Nanobody mutations against a HicB family antitoxin, round by round

The target is a bacterial type II toxin-antitoxin system HicB family antitoxin.

Target sequence, possibly one domain of the full protein: MRYVVAVEREDEGGWLAEVREMPGAIAFGETREEALRAAEALVLRTLADQIEHRELPAKKLDITFVAA
Starting nanobody, the first template, numbered straight along the chain: QVQLVETGGGLVQTGGSLRLSCKASGRTSDIIVVGWFRQAPGKERDFVAKIKWKSGRATYADSVKGRFTISRDNASNMVYLLMNNLKPEDTAVYYCAAFDRRSGVFGAYGPANYWGQGTQVTVSS

Here is the predicted structure of the unmutated complex.
Amino acid sequence: MRYVVAVEREDEGGWLAEVREMPGAIAFGETREEALRAAEALVLRTLADQIEHRELPAKKLDITFVAA
Amino acid sequence: QVQLVETGGGLVQTGGSLRLSCKASGRTSDIIVVGWFRQAPGKERDFVAKIKWKSGRATYADSVKGRFTISRDNASNMVYLLMNNLKPEDTAVYYCAAFDRRSGVFGAYGPANYWGQGTQVTVSS
Repeated sequence: MRYVVAVEREDEGGWLAEVREMPGAIAFGETREEALRAAEALVLRTLADQIEHRELPAKKLDITFVAA
Repeated sequence: QVQLVETGGGLVQTGGSLRLSCKASGRTSDIIVVGWFRQAPGKERDFVAKIKWKSGRATYADSVKGRFTISRDNASNMVYLLMNNLKPEDTAVYYCAAFDRRSGVFGAYGPANYWGQGTQVTVSS
């Protein structure tokens, strides 16, 4: 599964990270790296919850993050 | 510090339309994103749509693209969800949620900064 994380500077300071393949997932950080890492962590937590509730196949997962 | 109140839910037939409203009050100047999630009985909350407060850029879940439209009116601190071509699968409690710069994340997993109490939408076949 491939997740593109768009990271943008916010007008009033800080950075917003949005996940293209998971449009309900956004994160905020004081730095670009913090925002990116927070978005990646949110995706991983969401996937873990989906596996536990059997909303995802649990056979093989390949996860890739691409910063844009 | 931000309060959200949803209105506009109700009973509608398949193919029908509803417009949900979300009034934001309190310290609304720090809001970055407002969105809608929905929760059917026995299910987790699912993302529906979100809108960036300042720019108006909207994002939708695939299941609602082309049928639902999110908009906002900054003057009245209102966010709307126009739902067209409703299907029984759209039956759920709909929640307005807001994300501000003090929130860490906005999404189905992990808390949004603020949530409304929800409004029921029921689509009959």

The structures and binding outcomes below are all computed, the outcomes being estimates from predicted interfaces, and nothing here has been measured in a lab.

1. R57→S + R101→S + G104→V was tried on the starting design and was a poorer predicted binder, so the template stayed as it was. R57, in CDR2, had formed a salt bridge with the target's E18. In CDR3, R101 had hydrogen-bonded to the backbone of E12 and G13 and packed against E12 and F28, while G104 had shared a backbone-to-backbone hydrogen bond with F28. The mutant's placement was too uncertain to read new contacts from. Serine is short and uncharged, so losing both arginines probably hurt on this acidic surface, but the three changes can't be separated.

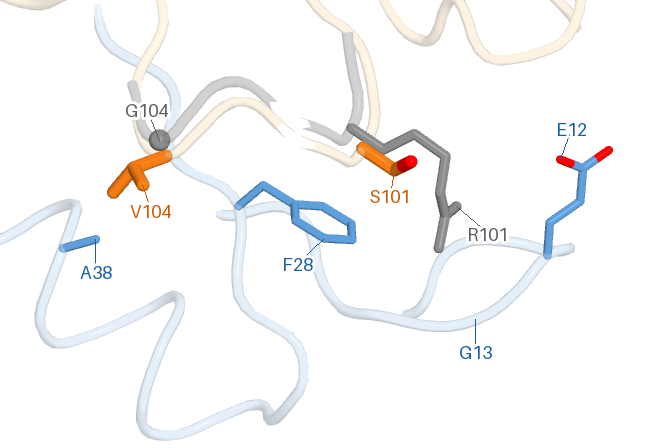
Close-up of G104→V and R101→S with target residues E12, G13, F28 and A38; the old side chain is gray, the new one orange and the target blue. In every panel, a dashed line is a polar contact in that particular model; the discussion ignores those that don't recur across predictions.

2. K50→S, in CDR2, made no clear difference to predicted binding, and the template was kept. K50 had formed a salt bridge with the target's E18, hydrogen-bonded to the backbone of P23 and packed on I26. S50 only grazed I26. Elsewhere, the binder's K52 lost its salt bridge with E10, and V105 came away from L42. Those losses would suggest a weaker binder, so the contacts don't explain the level result.

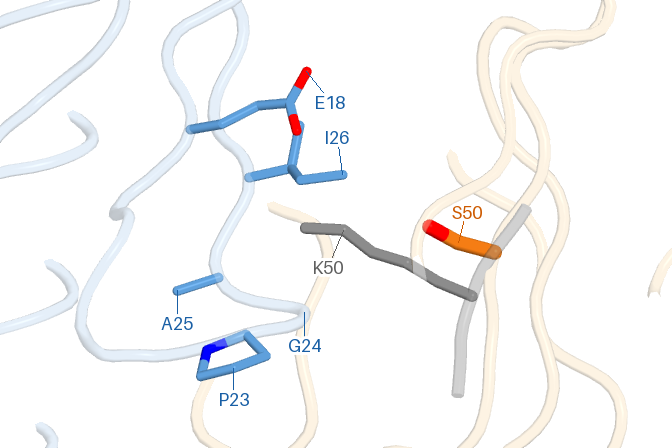
Close-up of K50→S with target residues E18, P23, G24, A25 and I26.

3. S103→E, in CDR3, came out level with the template, which therefore did not change. Neither the serine nor the glutamate had a steady contact with the target. A side chain that stays clear of the interface probably has little influence on it, even when it gains a negative charge.

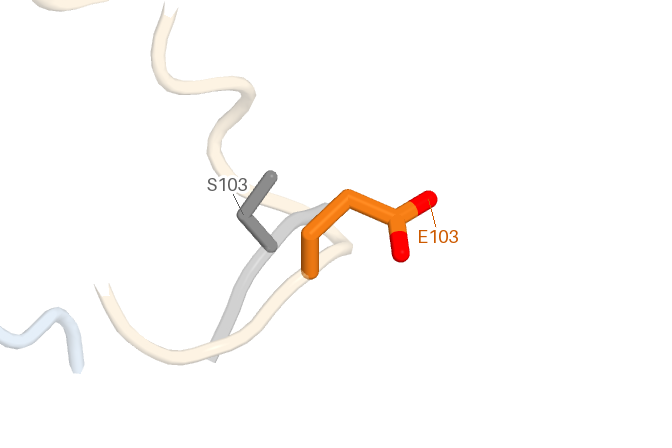
Close-up of S103→E, with no target residue close enough to be drawn.

4. F99→L, in CDR3, was a better predicted binder and became the new template. F99 had packed on the target's L16, I26, A27 and F28. L99 kept I26 and F28, while the binder's V105 lost its packing on L42. Leucine is greasy like phenylalanine but smaller and not aromatic, so it may simply fit this hydrophobic patch with less crowding. The contact list alone, which got shorter, would not have predicted the gain.

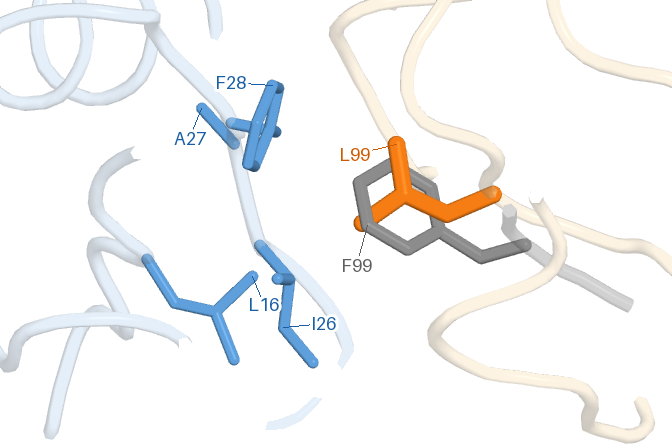
Close-up of F99→L with target residues L16, I26, A27 and F28.

5. I32→T, in CDR1, was a poorer predicted binder than the L99 template, which stayed in place. I32 had packed on the target's L16 and F28, and T32 hardly reached either. L99 also lost its packing on F28, although R101 now packed on E12 and V105 on L42. Threonine is smaller and more polar than isoleucine, which probably makes it a weak partner for a greasy surface.

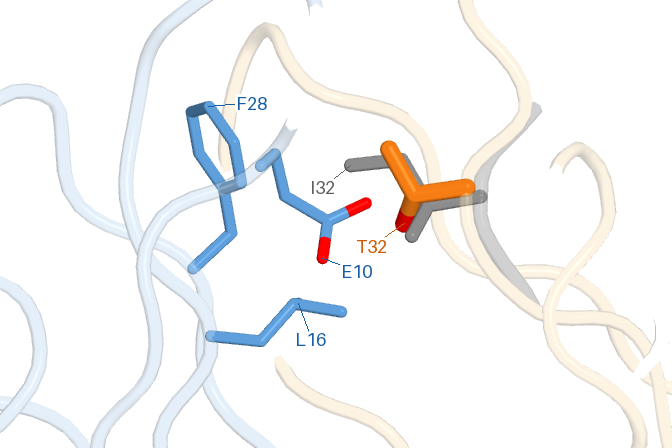
Close-up of I32→T with target residues E10, L16 and F28.

6. T59→E + G104→Y + F106→Y was a poorer predicted binder, and the template did not move. In CDR2, T59 had only brushed P23, whereas E59 sat near the target's E18 with the same negative charge. In CDR3, G104 and F106 had made backbone-to-backbone hydrogen bonds with F28 and I26. Both bonds were gone with the tyrosines, which made only light contacts. R57 lost its salt bridge with E18 as well, while R101 gained one with E10. Like charges and lost backbone pairing are both plausible causes, but the round doesn't say which mattered.

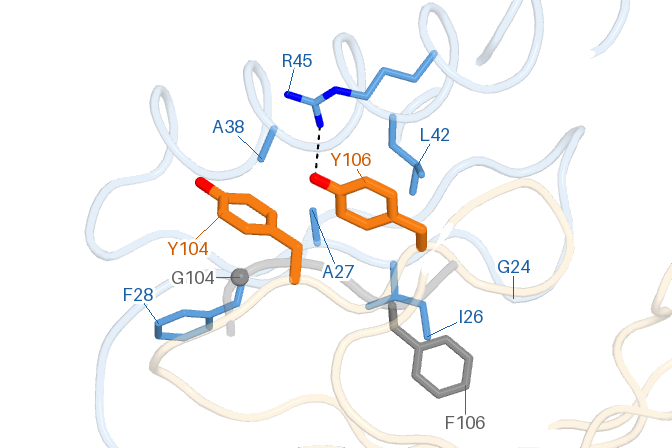
Close-up of F106→Y and G104→Y with target residues G24, I26, A27, F28, A38, L42 and R45.

7. I32→L + D100→S + Y109→N was a better predicted binder, and all three mutations went into the template. In CDR1, I32 had packed on L16 and F28; L32 packed on E10 and F28. In CDR3, residue 100 had no steady contact before or after. Y109 had packed on the target's helix at R45, T46 and D49, while N109 still packed on T46 and made a hydrogen bond to R45 through its own backbone. Leucine keeps position 32 hydrophobic, which probably helped preserve that contact, but the gain belongs to the set, not to any one member.

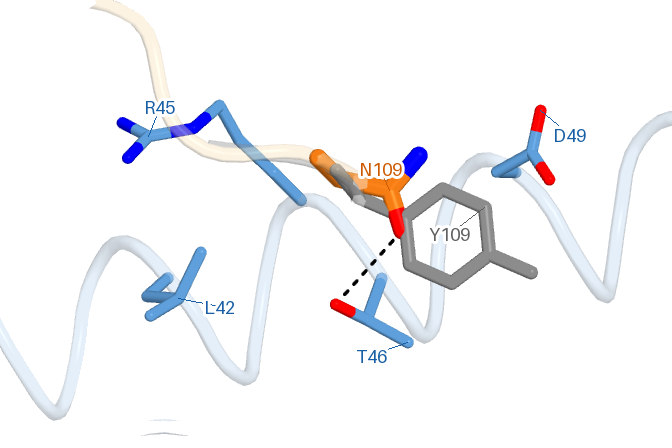
Close-up of Y109→N with target residues L42, R45, T46 and D49.

8. K52→R, in CDR2, was a better predicted binder and was carried forward as the new template. The lysine had formed salt bridges with the target's E8 and E18, and the arginine formed the same ones. V33 now packed on I26, while N109 lost its backbone hydrogen bond to R45. Arginine has a larger head group that spreads its positive charge, which may suit a site flanked by acids better than lysine does.

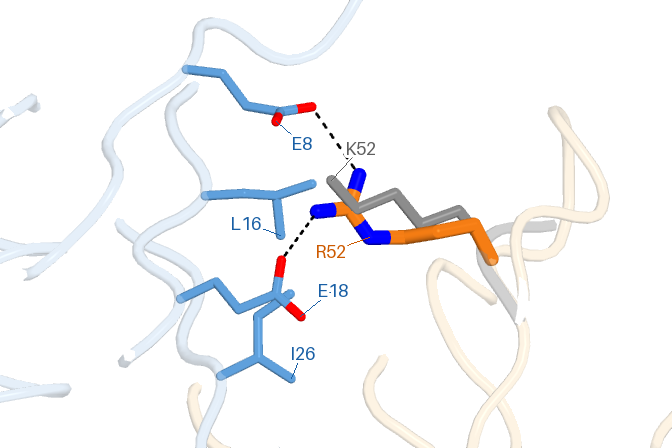
Close-up of K52→R with target residues E8, L16, E18 and I26.

9. N109→L, in CDR3, was about as good a predicted binder as the template, so nothing was carried forward. In this template N109 had packed on the target's R45 and T46 and hydrogen-bonded to T46. L109 gave that up and packed on D49 instead. Swapping a polar side chain for a greasy one changed the contacts but not the outcome, so this edge of the interface seems tolerant.

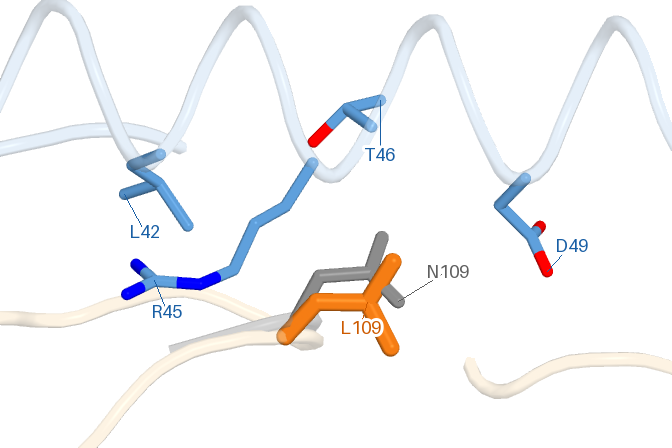
Close-up of N109→L with target residues L42, R45, T46 and D49.

10. R52→K + S100→N + G110→S was a poorer predicted binder, and the template stood. K52 kept the salt bridges with E8 and E18. In CDR3, S100 and G110 had only grazed F28 and L42, and their replacements held no steady contact. Further off, E44 lost a hydrogen bond to the target's H53, L99 lost I26, and R101 lost its salt bridge with E10. The return to lysine fits round 8 as a likely contributor, though the other mutations may share the blame.

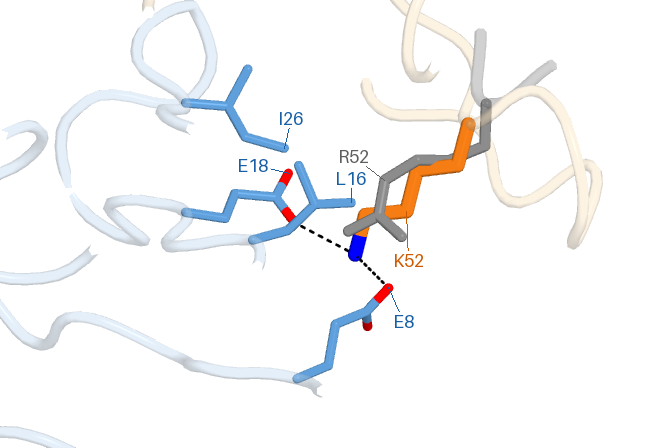
Close-up of R52→K with target residues E8, L16, E18 and I26.

11. V33→I + R52→K + G110→A was a poorer predicted binder too, leaving the template alone. I33, in CDR1, packed on the target's I26 just as V33 had, K52 kept its salt bridges with E8 and E18, and A110 grazed L42 as the glycine did. R101 again lost its salt bridge with E10, while N109 gained packing on D49. Arginine's larger charged group may again have been missed, but V33→I changed alongside it.

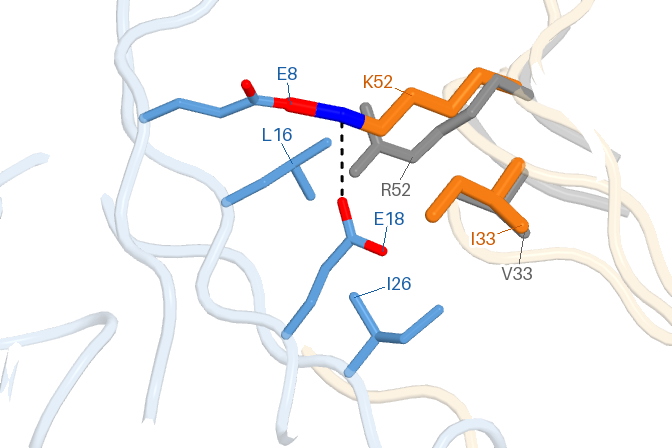
Close-up of R52→K and V33→I with target residues E8, L16, E18 and I26.

12. L99→P, in CDR3, was a far poorer predicted binder, and the template was retained. L99 had packed on the target's I26, A27 and F28; P99 held no steady contact at all. R101 lost its salt bridge with E10 and E44 its hydrogen bond to H53, while R52 picked up E10. Proline is rigid and lacks leucine's flexible greasy side chain, so it probably disturbed the loop as well as emptying the patch.

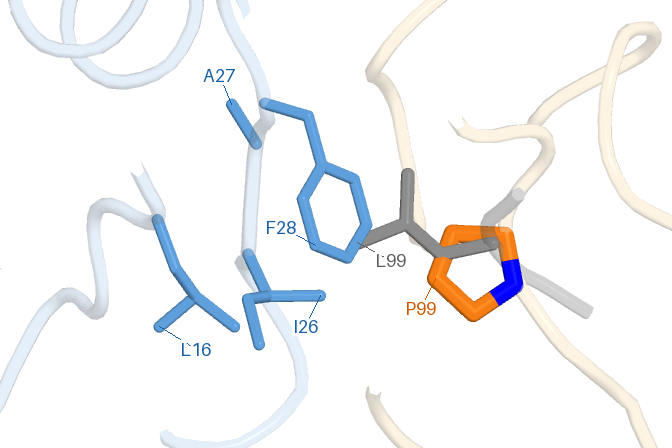
Close-up of L99→P with target residues L16, I26, A27 and F28.

13. L32→I + R101→P + G104→D was a far poorer predicted binder, so the template remained. I32 packed on the target's E10, L16 and F28, at least as broadly as L32 had. P101 kept only F28, losing the salt bridge with E10 and the hydrogen bonds to the backbone of E12 and G13. D104 lost the backbone pairing with F28. The missing positive charge at 101 is a likely part of the damage, but the mutations were not tested apart.

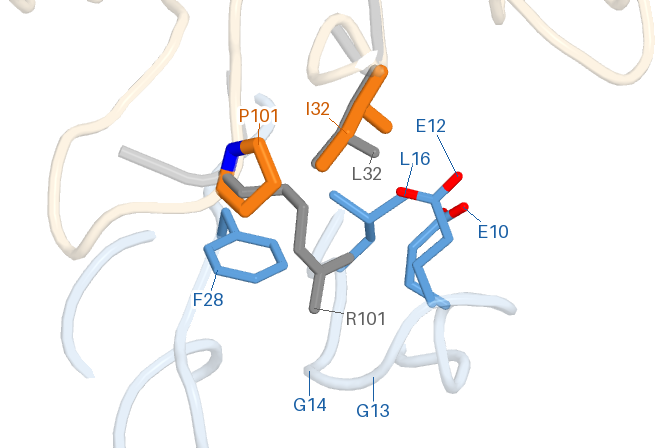
Close-up of R101→P and L32→I with target residues E10, E12, G13, G14, L16 and F28.

14. L32→T + T59→P + G107→Y was a far poorer predicted binder, and the template was unchanged. L32 had packed on E10 and F28, while T59 and G107 had made only light contacts, the first with E18 and P23, the second with G24 and L42. The model could not place the mutant reliably, so its new contacts are unknown. Threonine's polarity at 32 probably hurt, as in round 5, but the proline and the bulky tyrosine may have added to it.

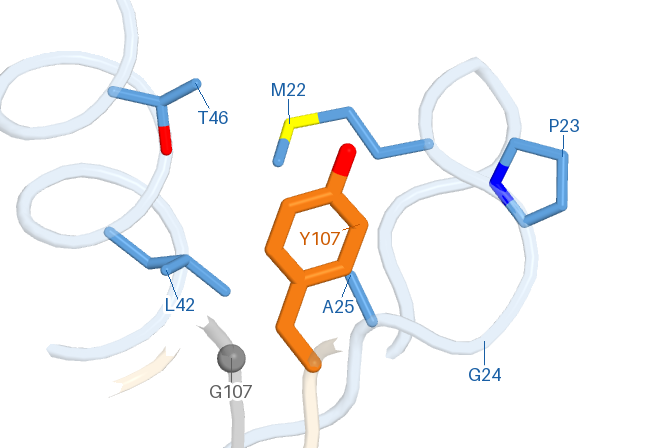
Close-up of G107→Y with target residues M22, P23, G24, A25, L42 and T46.

15. K50→F + K54→H + G110→V was a poorer predicted binder, and the template held. F50 packed on the target's E18, G24 and I26 but gave up K50's salt bridge with E18 and hydrogen bond to the backbone of P23. H54 lost K54's salt bridge with E12, while V110 packed on L42. R57 also let go of E18, and L99 of I26. Less positive charge facing these acids is a reasonable suspect, although round 2 showed that losing K50 alone need not cost anything.

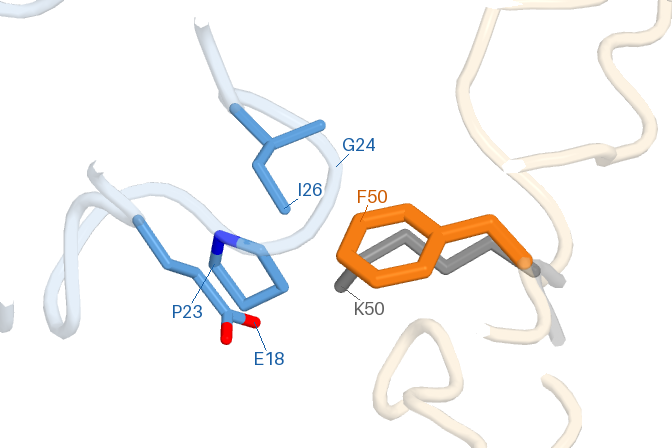
Close-up of K50→F with target residues E18, P23, G24 and I26.

16. G110→A, in CDR3, was neither clearly better nor clearly worse as a predicted binder, and the template stayed put. Glycine and alanine both just grazed the target's L42, and N109 gained packing on D49. Adding one small methyl group probably changes too little here to matter.

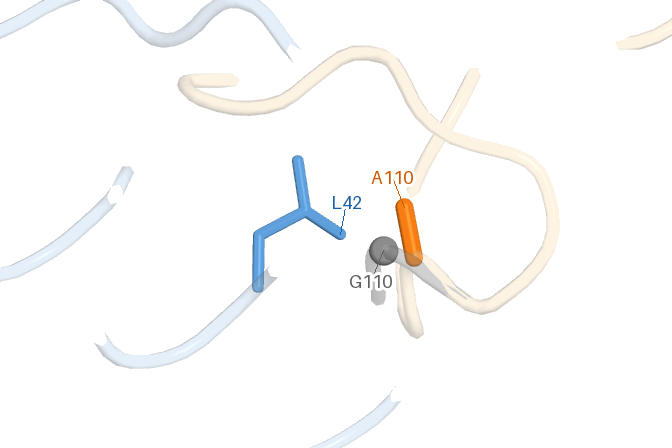
Close-up of G110→A with target residue L42.

The best design was therefore the template from round 8, carrying I32→L, K52→R, F99→L, D100→S and Y109→N. It was a far better predicted binder than the starting nanobody, with moderate confidence in its modelled interface.

Best nanobody: QVQLVETGGGLVQTGGSLRLSCKASGRTSDILVVGWFRQAPGKERDFVAKIRWKSGRATYADSVKGRFTISRDNASNMVYLLMNNLKPEDTAVYYCAALSRRSGVFGANGPANYWGQGTQVTVSS

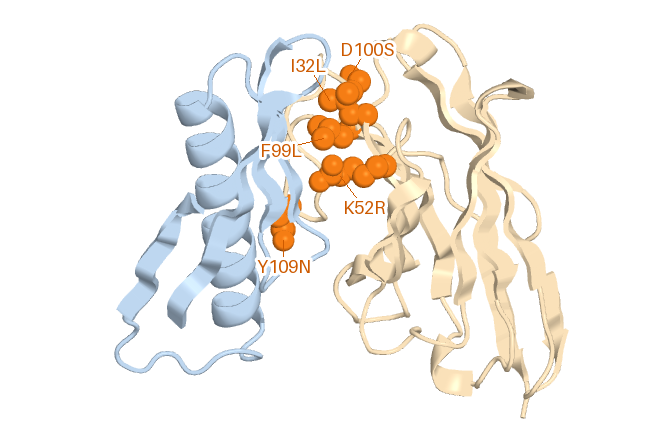
The whole complex, with the target in pale blue, the binder in pale orange and the side chains that differ from the start as orange spheres.

What the predictions favor is a greasy center ringed by positive charge. Position 99 wants a leucine against the target's I26, A27 and F28: phenylalanine was poorer and proline far poorer. Position 32 wants a hydrophobic side chain near F28, and threonine should be avoided; leucine against isoleucine was never tested alone. Around that center, the target's E8, E10, E12 and E18 call for positive side chains. Arginine beat lysine at 52 on its own, and the reversals agree. R101 looks valuable and R57 may be, but they were replaced only in combinations. K50 is less certain, since serine there cost nothing in the first template. G104 and F106 pair with the target's backbone at F28 and I26, and every set that altered G104 did worse, so leaving them alone is the cautious choice. Near the helix, position 109 took asparagine or leucine equally well, and alanine at 110 was neutral. Avoid adding negative charge beside E18, and be wary of proline in the contacting loops.